Mutations at the interface of a helical minibinder and a cupin domain-containing protein

The starting design is a 78-residue minibinder that lies with its second helix across strands and loops of the target, a cupin domain-containing protein. All structures and binding outcomes described here are computed predictions, and none comes from an experiment.

Target sequence: MPEITAIDDLTETPHAEVFTQREPRAVRLELDAGDEVPPHTHPGANVVLHLLDGRLDLSLDGETYELAPGDVARFSGEREISPQAVEASTALVVFAPAE

Starting design: SNYTEEEVEEKANKVVNEVKKEYREGKMSAKKLARKVIMIFEGIEFYREDMSDDEVYYYEYQIEQLEKFLEEIKEENQ

A model of the two together, with the target as the first chain:
Amino acid sequence: MPEITAIDDLTETPHAEVFTQREPRAVRLELDAGDEVPPHTHPGANVVLHLLDGRLDLSLDGETYELAPGDVARFSGEREISPQAVEASTALVVFAPAE
Amino acid sequence: SNYTEEEVEEKANKVVNEVKKEYREGKMSAKKLARKVIMIFEGIEFYREDMSDDEVYYYEYQIEQLEKFLEEIKEENQ
């Protein structure tokens, strides 16, 4: 049976596990305006980030990319990521094993 | 690990000192500083199993130093 999660029903912030199963791992990122997740990596993974609402500056190895709602970014988890919310933002982050 | 505690602390202190500087220059409030500490702590707790011991220590050291700084601010402001 599939796991089906209503993203809006999750209560944990800034990070919430979307599913109990960790393959694929999915995380809801919920940030207040001005919040910054400190630079970090996800070794061994590729990352897909879908901005659902708000406005996010995504730093990858110190280089910043602006995201608007509906944008999807894909990057290597070996890069140092730091999301910064320009506005209150909701994103879905999915991790896939890298080869 | 390939890093000593002293080497990790040196790297972390660069971040801590920049945050302290921003506070002293009026560019960061005590409330925003406290939020930054919460964000670091939550990130470690959520992603701990993906982190090396050096990465964990790097952030734990920052939390410790910034919490001390917040206490100093609180004492100054009564």

Near one end of helix 2, binder K32 hydrogen-bonds to the backbone of target G34, while R35 and K36 form salt bridges with an acidic target loop carrying D32, D35 and E36. In the middle, binder M39, I40 and E42 rest against a surface that includes target P14 and P38. Farther along, binder F46 and Y47 cover the area around target H15, and E49 and D50 pair with target R22 and R25. Binder Y59 reaches in from helix 3. Each variant is built on the best design so far, called the baseline, and compared with it.

(1) K14I, M39I and Y47W are made together. Binder K14, on helix 1, has no stable contact with the target. M39 lies against target P14, D35 and V37, and Y47 against target H15, R25, H42 and F95. The predicted binding call is a gain, and the variant becomes the baseline. I39 and W47 keep the same partners, and binder R35 now also presses against target D35. The larger indole may cover the largely aromatic patch more fully, although no mutation can be credited separately.

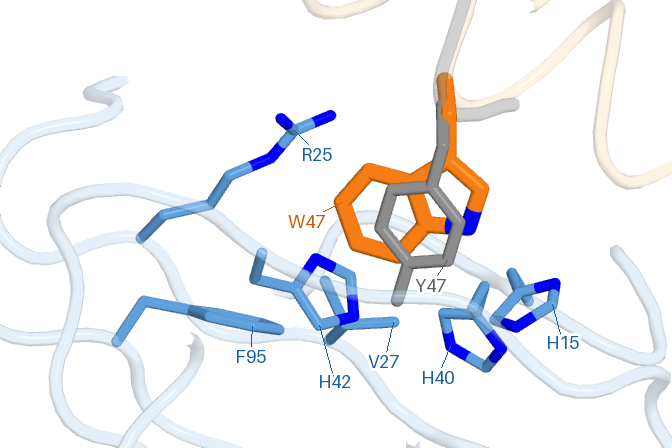
Binder Y47W beside target H15, R25, V27, H40, H42 and F95, with the old side chain in gray, the new one in orange and target residues in blue. Here and below, any dashes link polar atoms that lie close in one sampled model; only those that persist from model to model count as bonds in the text.

(2) R35S, E42R and E49Q alter three charged binder positions. R35 pairs with target D32 and D35, and E49 with target R22. E42 lies along target T13, P14 and H15, hydrogen-bonding to the histidine's backbone and side chain. It would seem that these mutations leave predicted affinity about where it was, so the baseline stands. S35 hydrogen-bonds to target D35, R42 bonds to target T13 while still touching P14, and Q49 has no lasting partner. Binder K32 gains contacts, including a salt bridge to target D35, which may offset the lost ion pairs.

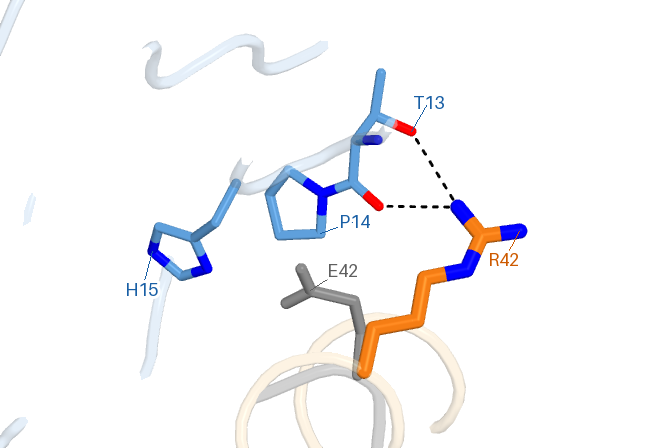
Binder E42R with target T13, P14 and H15.

(3) R35L and E49H replace the binder's salt-bridge partners for the acidic loop and target R22, while Y59F removes the hydroxyl from a tyrosine that bonds to the backbone of target P39. The computed verdict is that the set strongly destabilizes binding, and it is dropped. The binder cannot be placed reliably, so there are no new contacts to examine. Losing several widely spaced polar anchors at once is a plausible cause.

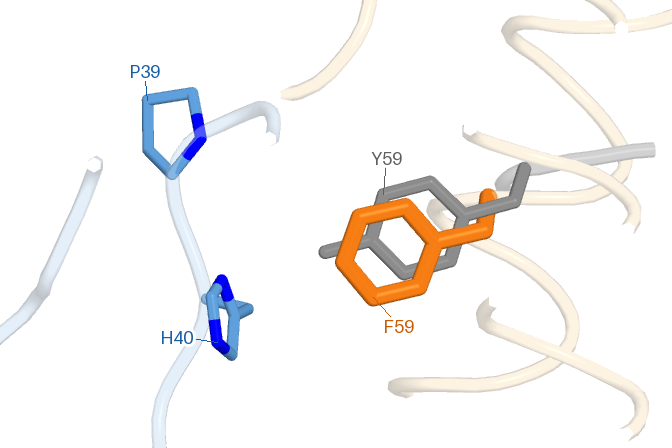
Binder Y59F with target P39 and H40.

(4) R35G, I39L and E49K change the arginine paired with target D32 and D35, the isoleucine on target P14, D35 and V37, and the glutamate paired with target R22. The predicted call is a large loss of binding, and the baseline is unchanged. No dependable arrangement of the complex emerges. Glycine may loosen the helix, and lysine may be repelled by target R22, but the effects cannot be separated.

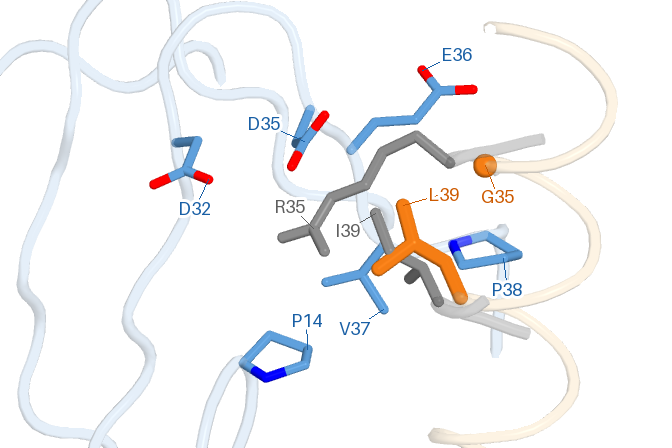
Binder I39L and R35G with target P14, D32 and D35 through P38.

(5) E42Q alone turns an acid into an amide of similar size, at the residue that touches target T13 and P14 and hydrogen-bonds to H15. The mutation appears to leave modelled affinity lower and is not kept. Q42 touches only target P14, and binder I39 loses its own contact with that proline. Glutamine apparently gives up the carboxylate's bonds to target H15 without forming replacements.

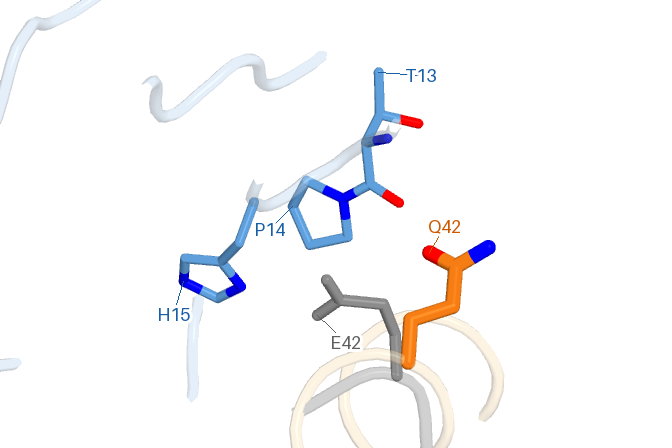
Binder E42Q with target T13, P14 and H15.

(6) E42V, F46Y and W47S change three binder residues that meet target H15. E42 also touches target T13 and P14, F46 covers target A16, E17 and V27, and W47 reaches target R25, H42 and F95. The predicted verdict is severe destabilization of binding, and the variant is discarded. Its position on the target is uncertain. Serine cannot supply the indole's surface, nor valine the glutamate's hydrogen bonds, so the result says little about tyrosine at position 46.

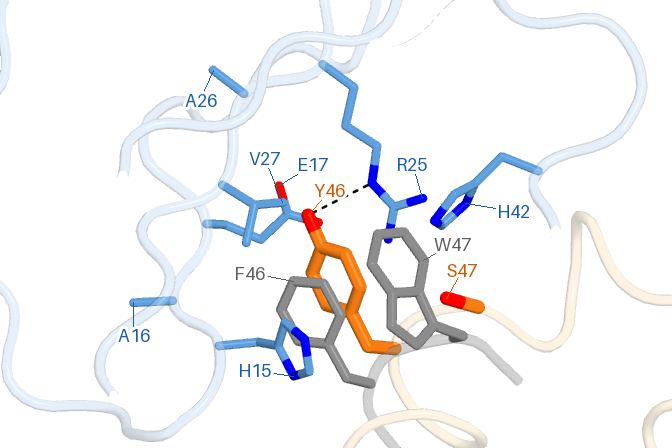
Binder F46Y and W47S with target H15, A16, E17, R25, A26, V27 and H42.

(7) R35G, F46E and E49R replace the arginine at the acidic loop, the phenyl ring on target H15, A16, E17 and V27, and the partner of target R22. The computed binding call is a large loss, so the baseline holds. The prediction gives no trustworthy binding mode. In the earlier arrangement, E46 would bring an acid near target E17 and R49 a base near target R22, so repulsion may compound the loss of the ring.

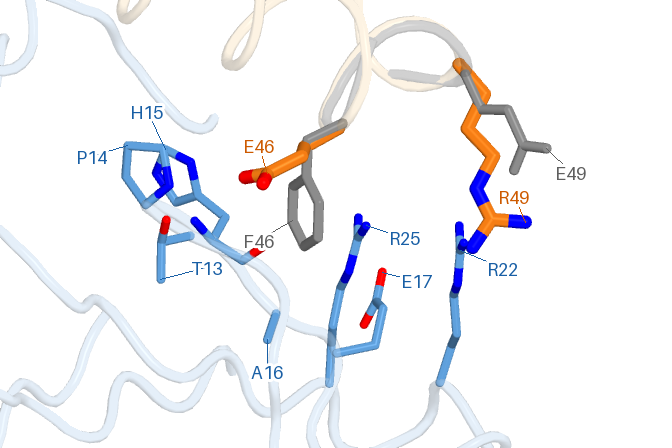
Binder F46E and E49R, with the variant laid onto the earlier design's pose, near target H15, A16, E17, R22 and R25.

(8) G43L adds a side chain in the middle of helix 2, where glycine makes no persistent contact with the target. It would seem that this leaves predicted affinity higher, and the variant becomes the baseline. L43 settles against target P38 and H40. Binder W47 gains a hydrogen bond to target H15 and a contact with V27, and binder K32 bonds to the backbone of target A33. The leucine probably fills vacant space at the interface, and it may also steady the helix.

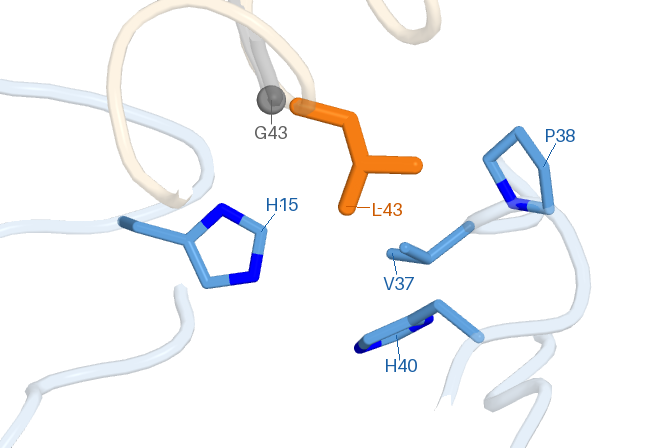
Binder G43L with target H15, V37, P38 and H40.

(9) F46L puts a smaller, aliphatic side chain in place of the ring spanning target H15, A16, E17 and V27. The modelled verdict is strongly destabilizing for binding, and F46 stays. Of those partners L46 keeps only H15, while its backbone bonds to target R25. Other contacts shift: binder D50 reaches target H42 and P43, but binder K36 loses its salt bridge and W47 its hydrogen bond. Hydrophobicity alone seems insufficient here, and the broad, flat ring may set how the helix lies on the strands.

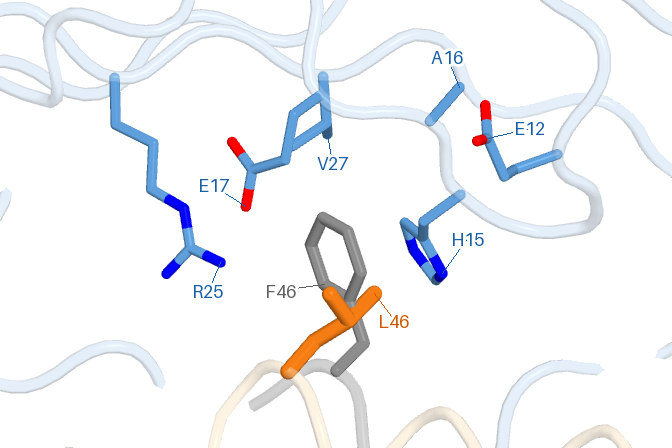
Binder F46L with target E12, H15, A16, E17, R25 and V27.

(10) I39M restores the starting methionine, alongside E42K and I44V. In the baseline, I39 touches target P14 and D35, E42 lies along target T13 to H15 and bonds to the histidine, and I44 has no regular target partner. The predicted binding call is a gain, and all three mutations are carried forward. M39 extends its contacts to target P38, which binder I40 now touches too, while V44 stays out of the interface. K42 keeps target P14 and bonds to the backbone of T13, although positions 42 and 47 both lose their hydrogen bonds to target H15. Better enclosure of target P38 and the new backbone bond may each contribute.

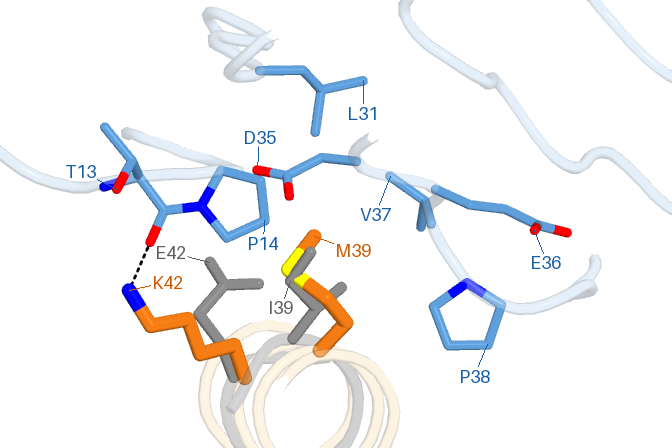
Binder I39M and E42K with target T13, P14, L31 and D35 through P38.

(11) M39G, I40W and K42R alter the middle of helix 2. M39 contacts target P14, D35 and P38, I40 also meets that P38, and K42 bonds to the backbone of target T13. The combination appears to leave computed affinity much lower and is set aside. G39 only grazes target P38, W40 finds no additional partner, and R42 touches target P14 without the backbone bond. Removing methionine probably opens a gap that the neighboring tryptophan does not fill.

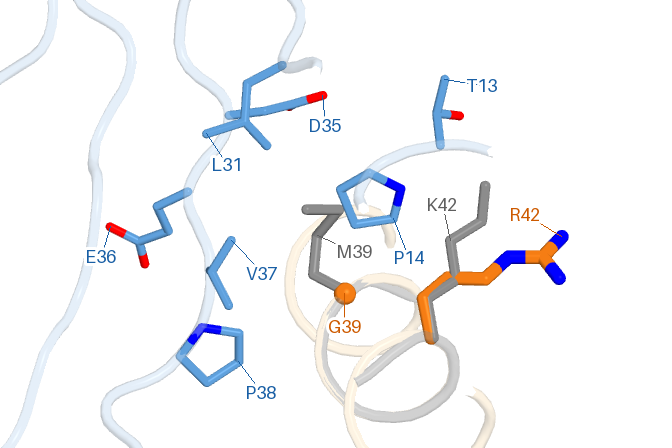
Binder M39G and K42R with target T13, P14, L31 and D35 through P38.

(12) I40L, K42R and W47F each preserve the side chain's chemical class. I40 touches target P38, K42 meets target T13 and P14, and W47 covers target H15, R25, V27, H42 and F95. The verdict is a large predicted destabilization of binding, and none is retained. L40 still meets target P38, but R42 lacks the bond to target T13 and F47 falls short of target V27. Binder M39 also leaves target D35, and Y59 loses its bond to target P39. Several small defects in fit may be adding up.

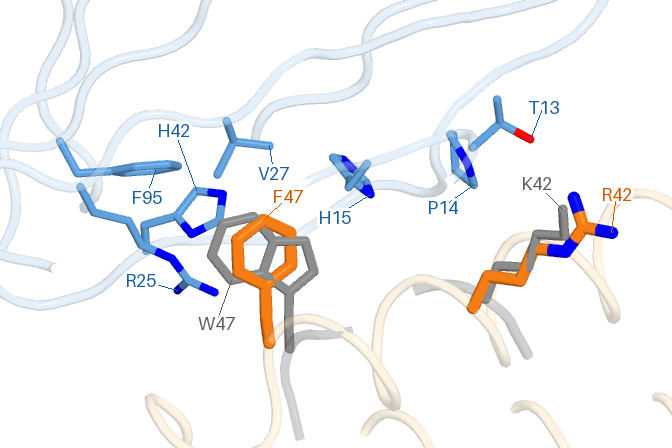
Binder W47F and K42R with target T13, P14, H15, R25, V27, H42 and F95.

(13) W47L alone replaces the indole lying on target H15, R25, V27, H42 and F95. The modelled binding call is a loss, and W47 stays. L47 touches only target H40 and H42. Binder F46 trades target A16 and E17 for R25, and K42 loses its bond to target T13. The tryptophan appears both to span this patch and to keep its neighbors in register.

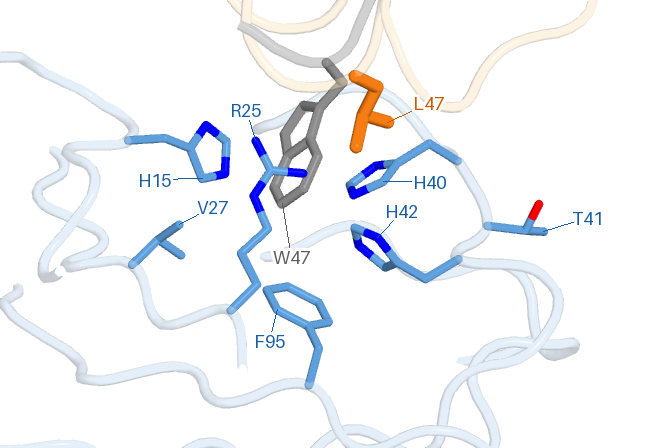
Binder W47L with target H15, R25, V27, H40, T41, H42 and F95.

(14) L43V shortens the side chain that rests on target P38 and H40. It would seem that this leaves predicted affinity far lower, so the leucine is kept. V43 touches target P38 but no longer H40. Binder M39 shifts from target P38 to V37 and K42 loses its backbone bond, although W47 regains its bond to target H15. Reach probably matters here, and the beta-branched valine is also less suited to a helix.

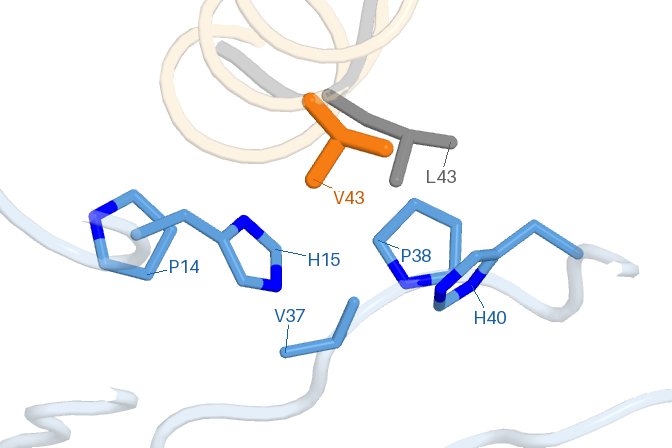
Binder L43V with target P14, H15, V37, P38 and H40.

(15) R35W, M39I and D50L replace the salt-bridge partners of target D35 and R25, along with the methionine on target P14, D35 and P38. The computed verdict is sharply destabilizing for binding, and the baseline stands. W35 hydrogen-bonds to target D35, I39 touches only that aspartate, and L50 merely brushes target R25. Binder K32 forms a salt bridge with target D35 and W47 bonds to target H15, but these apparently cannot make up for the lost ion pairs and proline contacts.

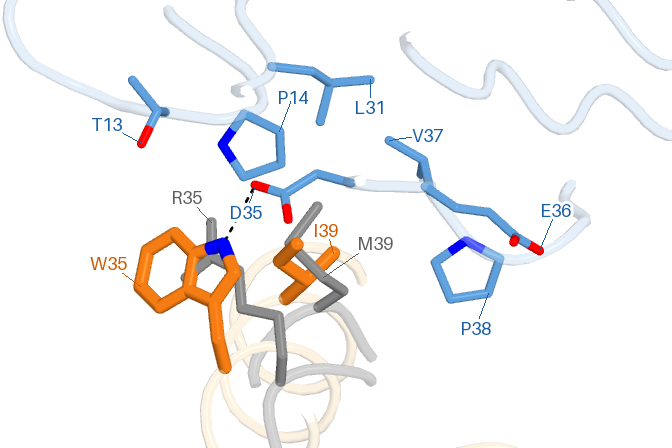
Binder M39I and R35W with target T13, P14, L31 and D35 through P38.

(16) K32R, R35E and F46H change a lysine that only skims target G34, the arginine paired with target D35, and the ring on target H15, A16, E17 and V27. The predicted binding call is a loss, and the variant is not adopted. R32 bonds to the backbone of target G34, while E35 places a negative charge near target D35. H46 keeps most of the ring's contacts and bonds to target E17 but misses V27, and binder K42 loses its backbone bond. Charge repulsion and a smaller, more polar ring probably outweigh the new hydrogen bonds.

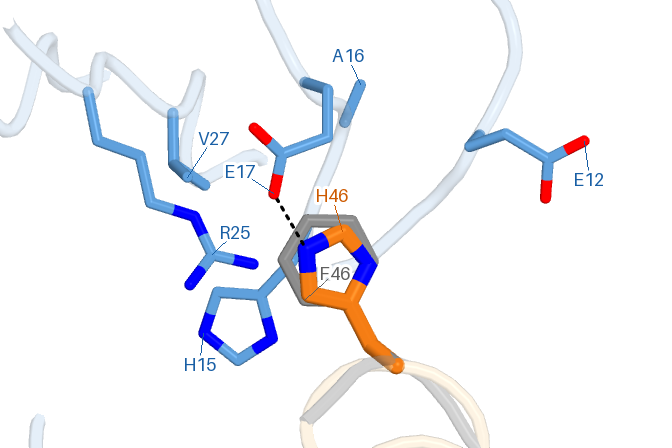
Binder F46H with target E12, H15, A16, E17, R25 and V27.

The best design overall is variant 10, which differs from the start by K14I, E42K, G43L, I44V and Y47W. Its predicted binding is far better than that of the starting design, and its interface is modelled with confidence.

Final design: SNYTEEEVEEKANIVVNEVKKEYREGKMSAKKLARKVIMIFKLVEFWREDMSDDEVYYYEYQIEQLEKFLEEIKEENQ

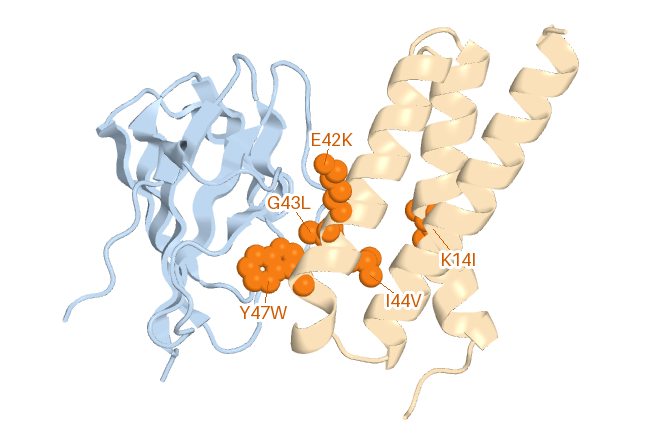
The whole final complex, with the target in pale blue, the binder in pale orange and side chains that differ from the start as orange spheres.

Against this target, the predictions favor a helix with a large hydrophobic center at binder positions 43, 46 and 47, each supported by single mutations. Leucine at 43 reaches target P38 and H40, phenylalanine at 46 lies across target H15 to E17 and V27, and tryptophan at 47 spans target H15, R25, V27, H42 and F95. Beside them, binder M39 and I40 help enclose target P38, and isoleucine also serves at 39 in earlier baselines. Position 42 appears to need a side chain that hydrogen-bonds to the target's T13 to H15 segment, as glutamate and lysine do despite their opposite charges.

Around this center, the predictions favor complementary polar groups: basic binder residues at 35 and 36 facing the acidic loop, acids at 49 and 50 facing target R22 and R25, and Y59 bonded to the backbone of target P39. This evidence is weaker, since it rests on modelled contacts and combined mutations, and one variant gives up R35 and E49 with little predicted change. The changes to avoid are smaller side chains at 43, 46 or 47, an unreplaced hydrogen bond at 42 and, more tentatively, glycine in the contact helix or like charges facing each other at the rim.